# Shaping a nanobody against an Enterobacteriaceae hydrogenase

Target sequence: MTISPKNPVCPLANKGFLITDAQTLPSLINAHPTLLVLLQSDPNKHPEVADSWIIIPEILKQFPATSYTAAFADSEQSELIAREYRILKYPALLFFRQSRFVGSLAGLYSWQEYSTRVAALLTTPGYRQDIPVITQ

Starting nanobody: EVKLVESGGGLVQPGGSLRLSCAASGFTASIYVTGWYRQTPGKQRDLVADINFFGRTNYGDSVKGRFTISRDNTKNTVYLQMNSLKPEDTAVYYCAARRLSSPGIRYWGQGTQVTVSS

This is the structural model for those sequences.
């Protein structure tokens, strides 16, 4: 019995990205001081997803590898995560610092826009004097 | 709708200069690999120059050093500065765009004629 692949194989695991899903994401957020997560749609239907597999790793090379942890989710799990974070457009990068969601980049951007926005989200201070952290 | 509109072609004497413009609409040119191909009658379209998502440029061997590709992201436009023109540069020049992840040209412009002659 031969089963054809339903989706192109995402190469990001071979580029140092962790695999996550809606169930494991909270643990990953808490385990890593700076985490970014790539959400993606079906690359067969949305070819811009495959562009992100080239673009995102190249942007991240501009930053010390020790300053972040990178992960991605497959298309099904991306839909579940996107609902929680109100992500309406793929590909999307979600940024977490010190267990808090700090922002996202939804859609494709130019090289300059990605470089500027990713730098801001990765280097935003981990504390804010006037922002409540959590009221549990 | 996606469109690539070339301008700036024309007749120029050998040694002269021209600047081609490719205005893109319906997509963001800086996200694509966008550039220029040229064709003489009976031949395939040959790469002249392109510029990719990262800003890296690639040139055909016969134009290296004489042609410069650039882009203006605020105008969604790609330019080809053509200096030291030779009769061999006479061709129809096409703007073209492809996705970074795909080798095939996805969009072609209509072409603009460049003629280098006395």
């Amino acid at each position: 019995m031969t089963i054809s692949p339903k989706n192109p194989v995402c190469p990001l695991a071979n580029k140092g990205f962790l695999i996550t899903d809606a169930q494991t994401l909270p643990s990953l957020i808490n385990a890593h001081p700076t985490l970014l997560v790539l959400l993606q749609s079906d690359p067969n239907k949305h070819p811009e997803v495959a562009d992100s597999w080239i673009i995102i790793p190249e942007i991240l090379k501009q930053f010390p590898a020790t300053s972040y942890t990178a992960a991605f989710a497959d298309s099904e799990q991306s839909e579940l995560i996107a609902r929680e974070y109100r992500i309406l457009k793929y590909p999307a990068l979600l940024f977490f610092r010190q267990s808090r969601f700090v922002g996202s980049l939804a859609g494709l951007y130019s090289w300059q826009e990605y470089s500027t926005r990713v730098a801001a989200l990765l280097t935003t201070p981990g504390y804010r004097q006037d922002i409540p952290v959590i009221t549990q | 709708e996606v469109k690539l509109v070339e301008s700036g072609g024309g007749l120029v004497q050998p040694g002269g200069s021209l600047r081609l413009s490719c205005a893109a609409s319906g997509f963001t040119a800086s996200i694509y690999v966008t550039g220029w191909y040229r064709q003489t009658p009976g031949k395939q379209r040959d790469l002249v120059a392109d510029i990719n998502f990262f800003g890296r440029t690639n040139y055909g061997d016969s134009v290296k050093g004489r042609f410069t590709i650039s882009r203006d992201n605020t105008k969604n436009t790609v330019y080809l500065q053509m200096n030291s023109l030779k009769p061999e540069d006479t061709a129809v020049y096409y703007c073209a765009a492809r996705r970074l992840s795909s080798p095939g040209i996805r969009y072609w412009g209509q072409g603009t004629q460049v003629t280098v002659s006395s």

The target is a hydrogenase protein from Enterobacteriaceae, possibly a single domain. All structures and binding outcomes here are computer predictions, not measurements. Residues are numbered sequentially along each chain, without an antibody scheme.

The target site combines helical residues from Pro47 to Glu58 with a loop, Leu108 to Ser110, and the helical Trp111 and Tyr114 beyond it. The nanobody meets it with Ile31 in the CDR1 loop, Phe53 and Phe54 in CDR2, and Arg99, Leu100 and Ser101 in CDR3. Every substitution is in the binder, and each trial builds on the running best, initially the starting nanobody.

## The CDR3 arginines

Trial 1: What does Arg106 to Lys do?

Prediction: The design ranks about the same, so Arg106 stays. Arginine only grazes target Pro47 and lysine makes no lasting contact, suggesting a peripheral position.

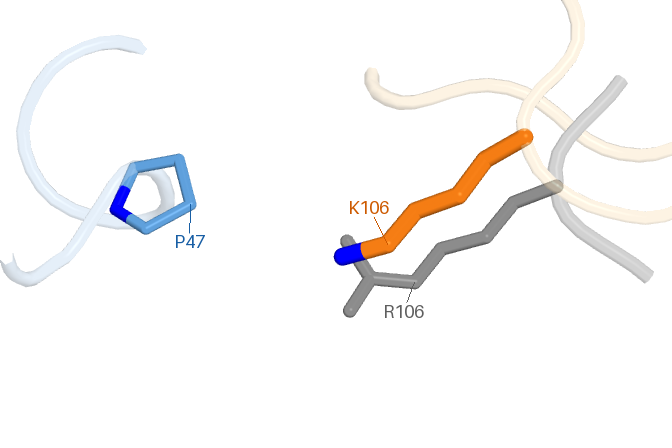
Arg106 to Lys near target Pro47, with the old side chain gray, the new one orange and target residues blue. The close-ups each come from a single predicted structure, whose polar contacts are dashed; only those that persist from model to model count as bonds in the text.

Trial 2: What about Arg99 to His?

Prediction: Expected affinity decreases sharply. Arg99 lies against target Pro47, Glu48 and Asp51, forming a salt bridge with Asp51, whereas the variant cannot be placed reliably. Histidine, shorter and mostly neutral, probably cannot replace that charge pairing.

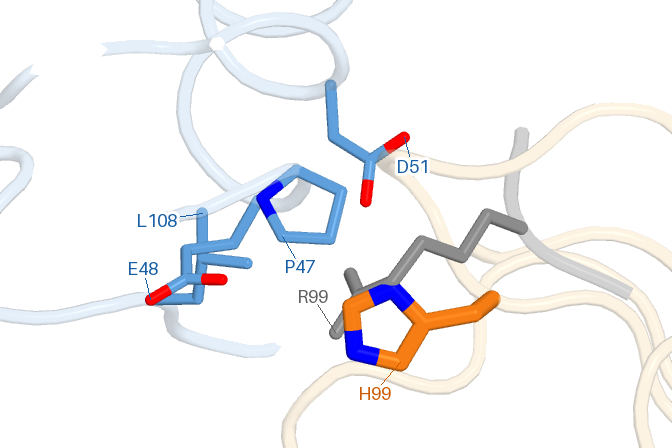
Arg99 to His, overlaid on the earlier pose, with target Pro47, Glu48 and Asp51.

Trial 3: How does Ser30 to Arg fare with Arg99 to Leu?

Prediction: The pair ranks far worse. No convincing bound arrangement emerges. Ser30 in CDR1 only brushes target Ser110, so losing the Arg99 salt bridge is the likelier cause, though neither substitution is isolated.

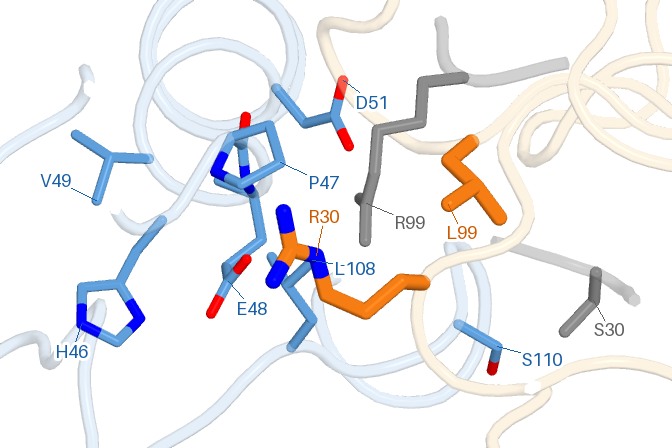
Ser30 to Arg and Arg99 to Leu, overlaid on the earlier pose, with target Glu48, Asp51 and Ser110.

## CDR2 and its neighboring loops

Trial 4: What follows from Phe53 to Tyr?

Prediction: Modelled binding improves, and Tyr53 joins the running best. The ring still rests against target Ile55, Tyr109, Ser110 and Trp111, and its new hydroxyl hydrogen-bonds to the backbone of Tyr109, Ser110 and Trp111. This apparently outweighs losing its contact with target Tyr114 and that of binder Phe54 with target Ile55.

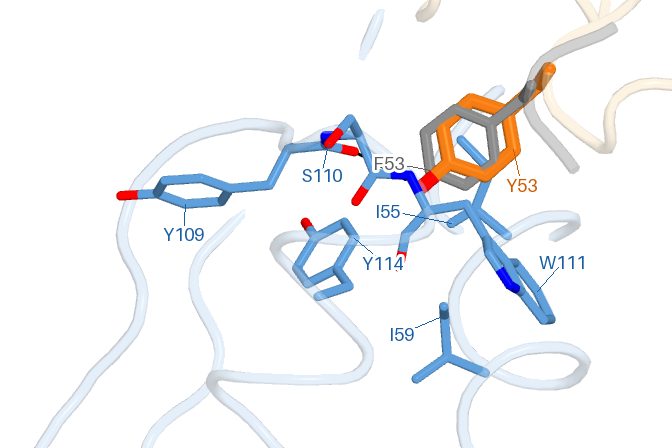
Phe53 to Tyr beside target Ile55 and Tyr109 through Trp111.

Trial 5: What happens with Ser30 to His and Ser101 to Tyr?

Prediction: This is expected to be a much weaker binder. His30 meets target Ser110, and Tyr101 reaches target Ile3, Trp53 and Ile54. However, Ser101's side-chain hydrogen bond to target Asp51 disappears, and binder Arg99 loses packing against target Glu48 and Asp51. Added bulk may disturb this acidic patch.

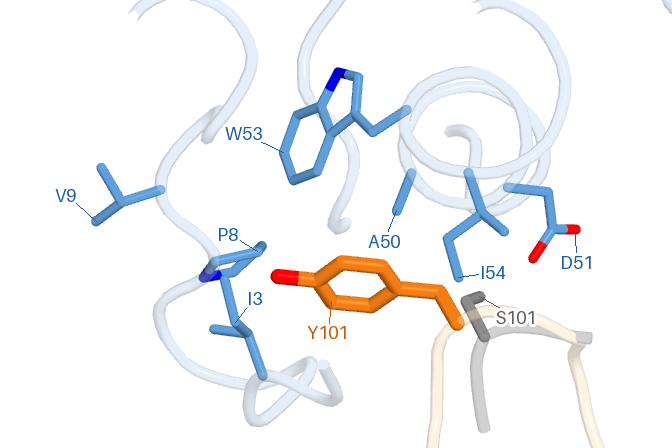
Ser101 to Tyr among target Ile3, Asp51, Trp53 and Ile54.

Trial 6: And Ser30 to Gly with Phe54 to Thr?

Prediction: The design ranks far worse. Binder Phe54 normally covers target Ile54, Glu58 and Trp111, and the variant has no dependable placement. Threonine may be too small for that surface, although glycine could also loosen CDR1.

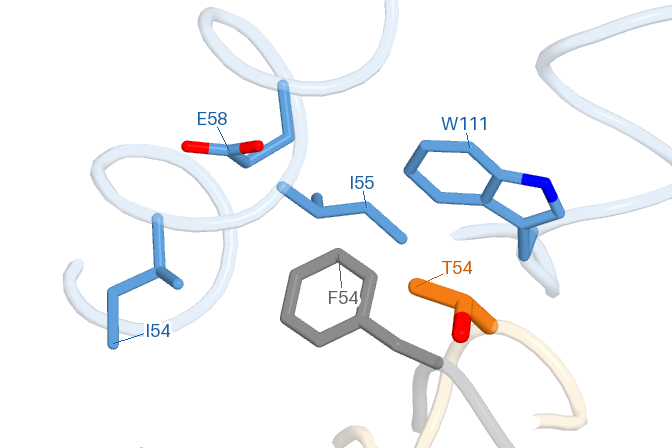
Phe54 to Thr with target Ile54, Glu58 and Trp111.

Trial 7: What do Ile31 to Met and Ser102 to Arg do together?

Prediction: Computed affinity increases, and both are carried forward. Met31 keeps isoleucine's contacts with target Leu108 and Tyr109, while the long Arg102 in CDR3 reaches target Pro8, where serine had no stable partner. Binder Phe54 also regains target Ile55. Either substitution could be responsible.

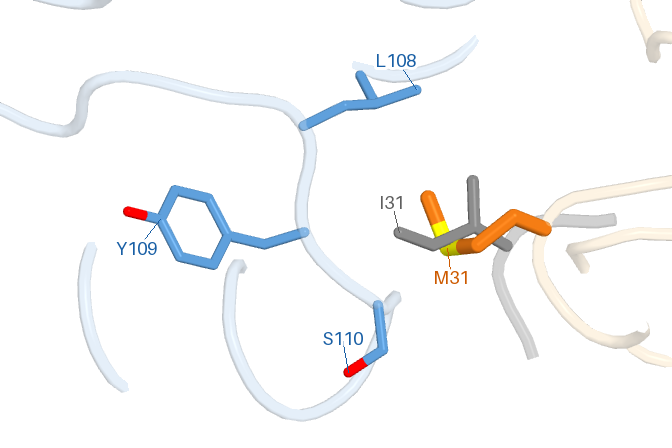
Ile31 to Met beside target Leu108 and Tyr109.

## Around target Ile55 and Trp111

Trial 8: How does Phe54 to Arg fare with Leu100 to Asn?

Prediction: The pair is expected to impair binding severely. Both original side chains lie on target Ile54 and Ile55, and the variant finds no trustworthy pose. Polar replacements probably suit these hydrophobic partners poorly.

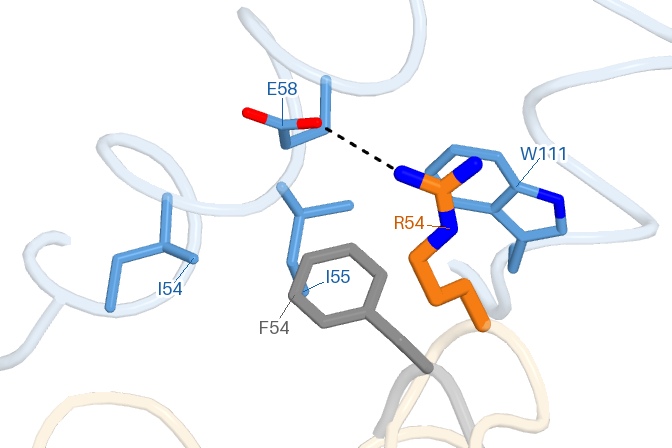
Phe54 to Arg with target Ile54, Ile55 and Glu58.

Trial 9: What about the reversions Tyr53 to Phe and Arg102 to Ser?

Prediction: The design ranks worse. Phe53 gains packing against target Tyr109 and Tyr114 but loses the hydrogen bonds to the target backbone, and Ser102 lets go of target Pro8. This agrees with trial 4 on the hydroxyl, leaving Arg102's share uncertain.

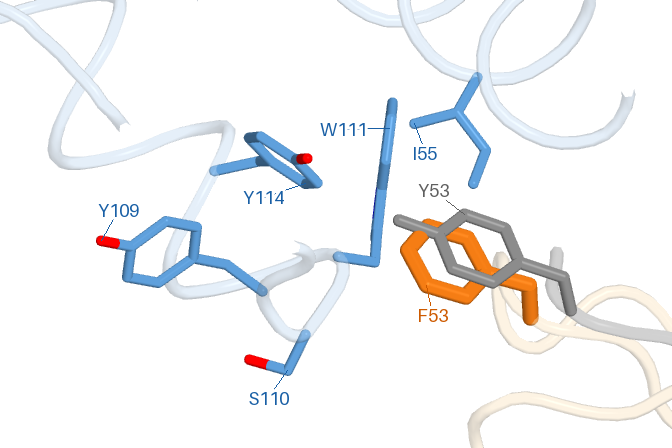
Tyr53 to Phe beside target Tyr109, Trp111 and Tyr114.

Trial 10: What does Tyr53 to His do?

Prediction: Modelled affinity decreases steeply. Histidine still touches target Ile55 and Ser110, but no longer packs against Trp111, and hydrogen-bonds only to that residue's backbone. The smaller ring seems unable to match tyrosine's reach.

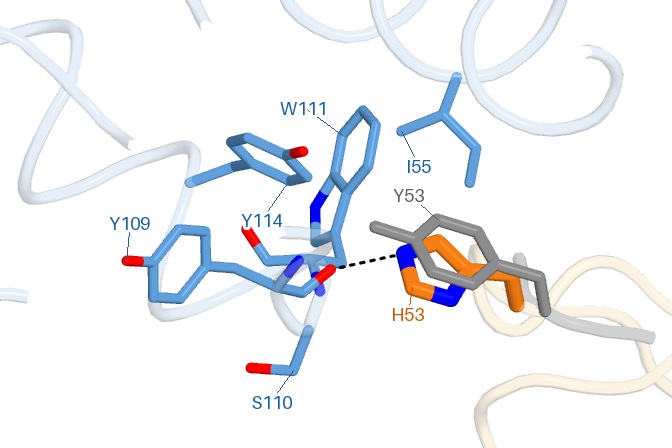
Tyr53 to His with target Ile55, Ser110 and Trp111.

Trial 11: And Phe54 to Met?

Prediction: A weaker binder is expected. Methionine retains target Glu58 and Trp111 but loses Ile54 and Ile55, suggesting that the ring's breadth matters as well as its hydrophobicity.

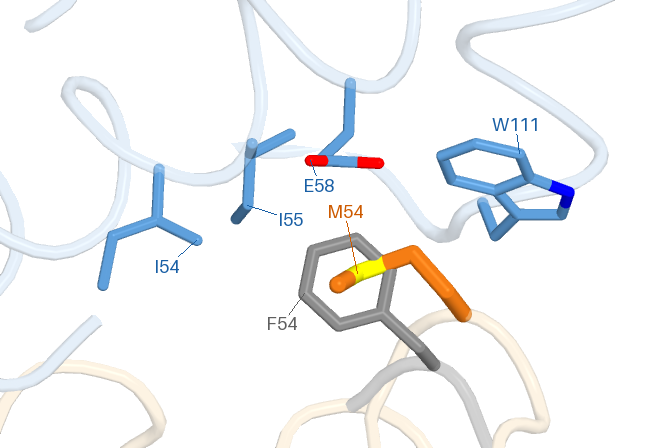
Phe54 to Met with target Ile54, Ile55, Glu58 and Trp111.

Trial 12: What follows from Leu100 to Lys?

Prediction: It ranks far worse. Leucine sits on target Ile54 and Ile55 while its backbone hydrogen-bonds to target Asp51. The lysine variant cannot be positioned with confidence, plausibly because burying a charge against isoleucines is costly.

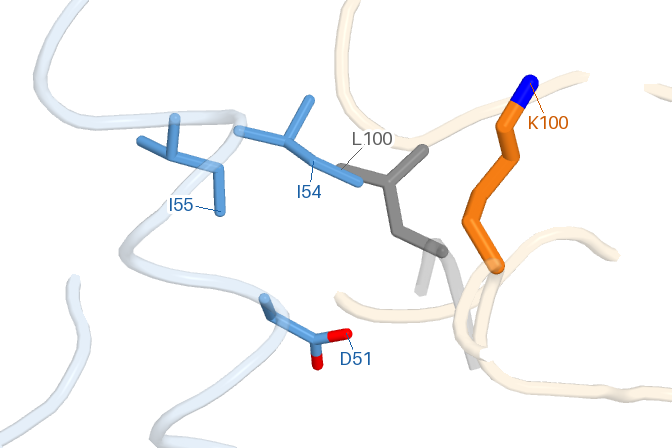
Leu100 to Lys, overlaid on the earlier pose, with target Asp51, Ile54 and Ile55.

Trial 13: What happens with Tyr53 to Arg and Arg99 to Trp?

Prediction: Expected affinity decreases greatly. The pair removes both the tyrosine that bonds to the target backbone and the charge that pairs with target Asp51. No reliable complex results, and either loss could contribute.

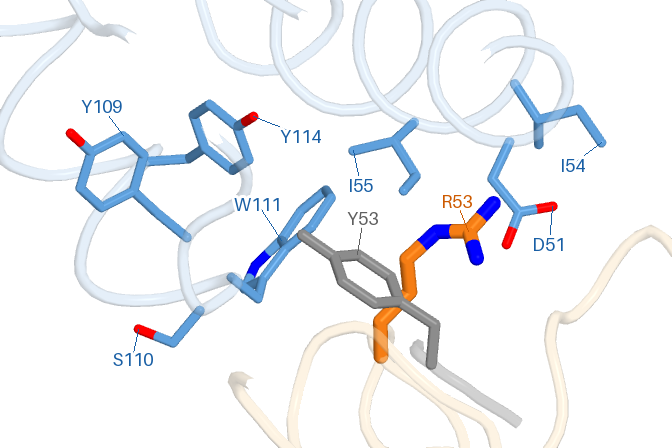
Tyr53 to Arg near target Ile55 and Tyr109 through Trp111.

## Target Asp51 and the Tyr109 loop

Trial 14: How does Met31 to Phe fare with Ser101 to Lys?

Prediction: The combination ranks far worse. Phe31 adds target Ser110 to methionine's contacts. Lys101 reaches target Pro8 and Ile54 and keeps the backbone bond to target Asp51, but serine's side-chain bond is lost. Despite the opposite charges, no salt bridge replaces it.

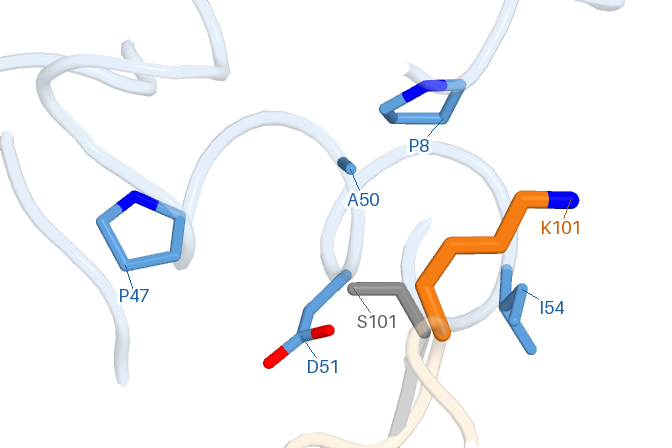
Ser101 to Lys with target Pro8, Asp51 and Ile54.

Trial 15: What does Ser101 to Phe do?

Prediction: It is expected to impair binding. The ring touches target Pro8, Ala50, Trp53 and Ile54, and binder Arg102 gains a hydrogen bond to target Asn44. Yet, as with tyrosine and lysine, the side-chain bond to target Asp51 goes. A small, well-placed hydroxyl appears worth more than extra packing.

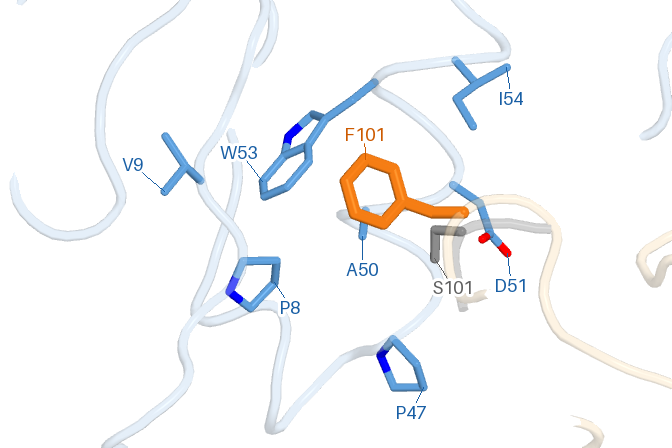
Ser101 to Phe among target Pro8, Ala50, Asp51 and Trp53.

Trial 16: What about Arg99 to Thr with Arg102 to Met?

Prediction: A much weaker binder is expected. Thr99 only skims target Asp51, without a salt bridge, and Met102 loses target Pro8. The nanobody shifts and its Tyr53 loses the bond to the target Ser110 backbone, so the disturbance extends beyond CDR3.

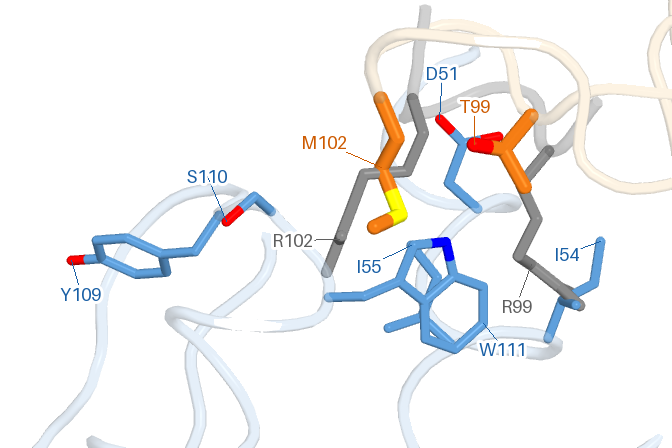
Arg99 to Thr and Arg102 to Met, with the earlier binder overlaid on the new pose, near target Asp51 and Ser110.

Trial 17: What do Ala29 to Val and Met31 to Leu do together?

Prediction: The design ranks better and becomes the running best. Neither residue at position 29 holds a target contact, and Leu31 keeps target Tyr109 while dropping Leu108. These local contacts do not explain the gain. The effect may be indirect, since binder Tyr53 now packs against target Tyr109 and binder Arg102 hydrogen-bonds to the target Pro43 backbone.

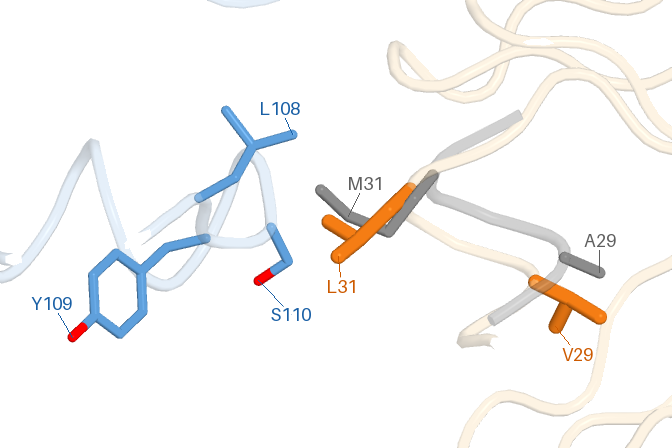
Ala29 to Val and Met31 to Leu with target Leu108, Tyr109 and Ser110.

Trial 18: What follows from Tyr53 to Trp and Arg99 to Leu?

Prediction: Computed affinity decreases sharply. Leu99 preserves packing against target Pro47, Glu48 and Asp51 but cannot form the salt bridge. The new tryptophan reaches target Ile59 and Tyr114 yet hydrogen-bonds only to the Tyr109 backbone, and binder Arg102 loses its bond to target Pro43. Packing again seems a poor replacement for polar interactions.

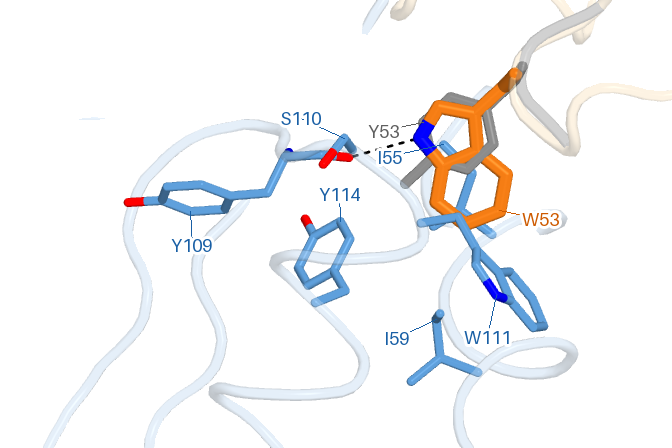
Tyr53 to Trp among target Ile59, Tyr109, Trp111 and Tyr114.

## The whole interface

The overall best design comes from trial 17 and carries Ala29 to Val, Ile31 to Leu, Phe53 to Tyr and Ser102 to Arg. It ranks far better than the start, with a confidently predicted interface.

Final nanobody: EVKLVESGGGLVQPGGSLRLSCAASGFTVSLYVTGWYRQTPGKQRDLVADINYFGRTNYGDSVKGRFTISRDNTKNTVYLQMNSLKPEDTAVYYCAARRLSRPGIRYWGQGTQVTVSS

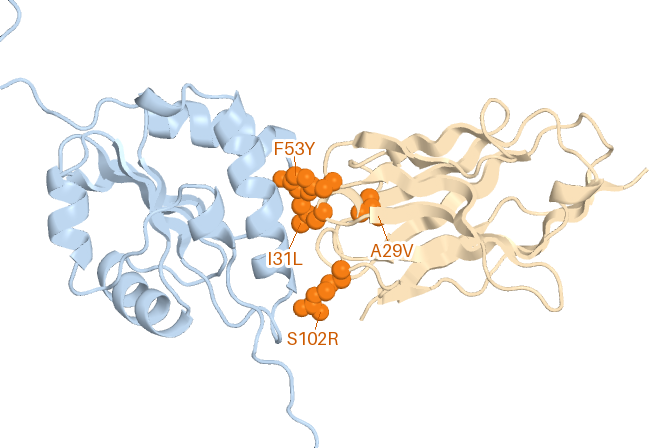
The final complex, with the target pale blue, the binder pale orange and side chains that differ from the start as orange spheres.

The predictions favor a hydrophobic center flanked by precise polar contacts. In the center, the binder's broad Phe54 and nonpolar Leu100 cover target Ile54 and Ile55. On one side, binder Tyr53 offers a ring for packing and a hydroxyl for the target backbone from Tyr109 to Trp111. On the other, the binder's long, positive Arg99 and small, polar Ser101 hold target Asp51. Binder Val29, Leu31 and Arg102 are also favored, though only on evidence from paired substitutions.

The same predictions argue against removing Arg99, enlarging Ser101, putting polar side chains at binder positions 54 or 100, and trading Tyr53's hydrogen bonds for more packing.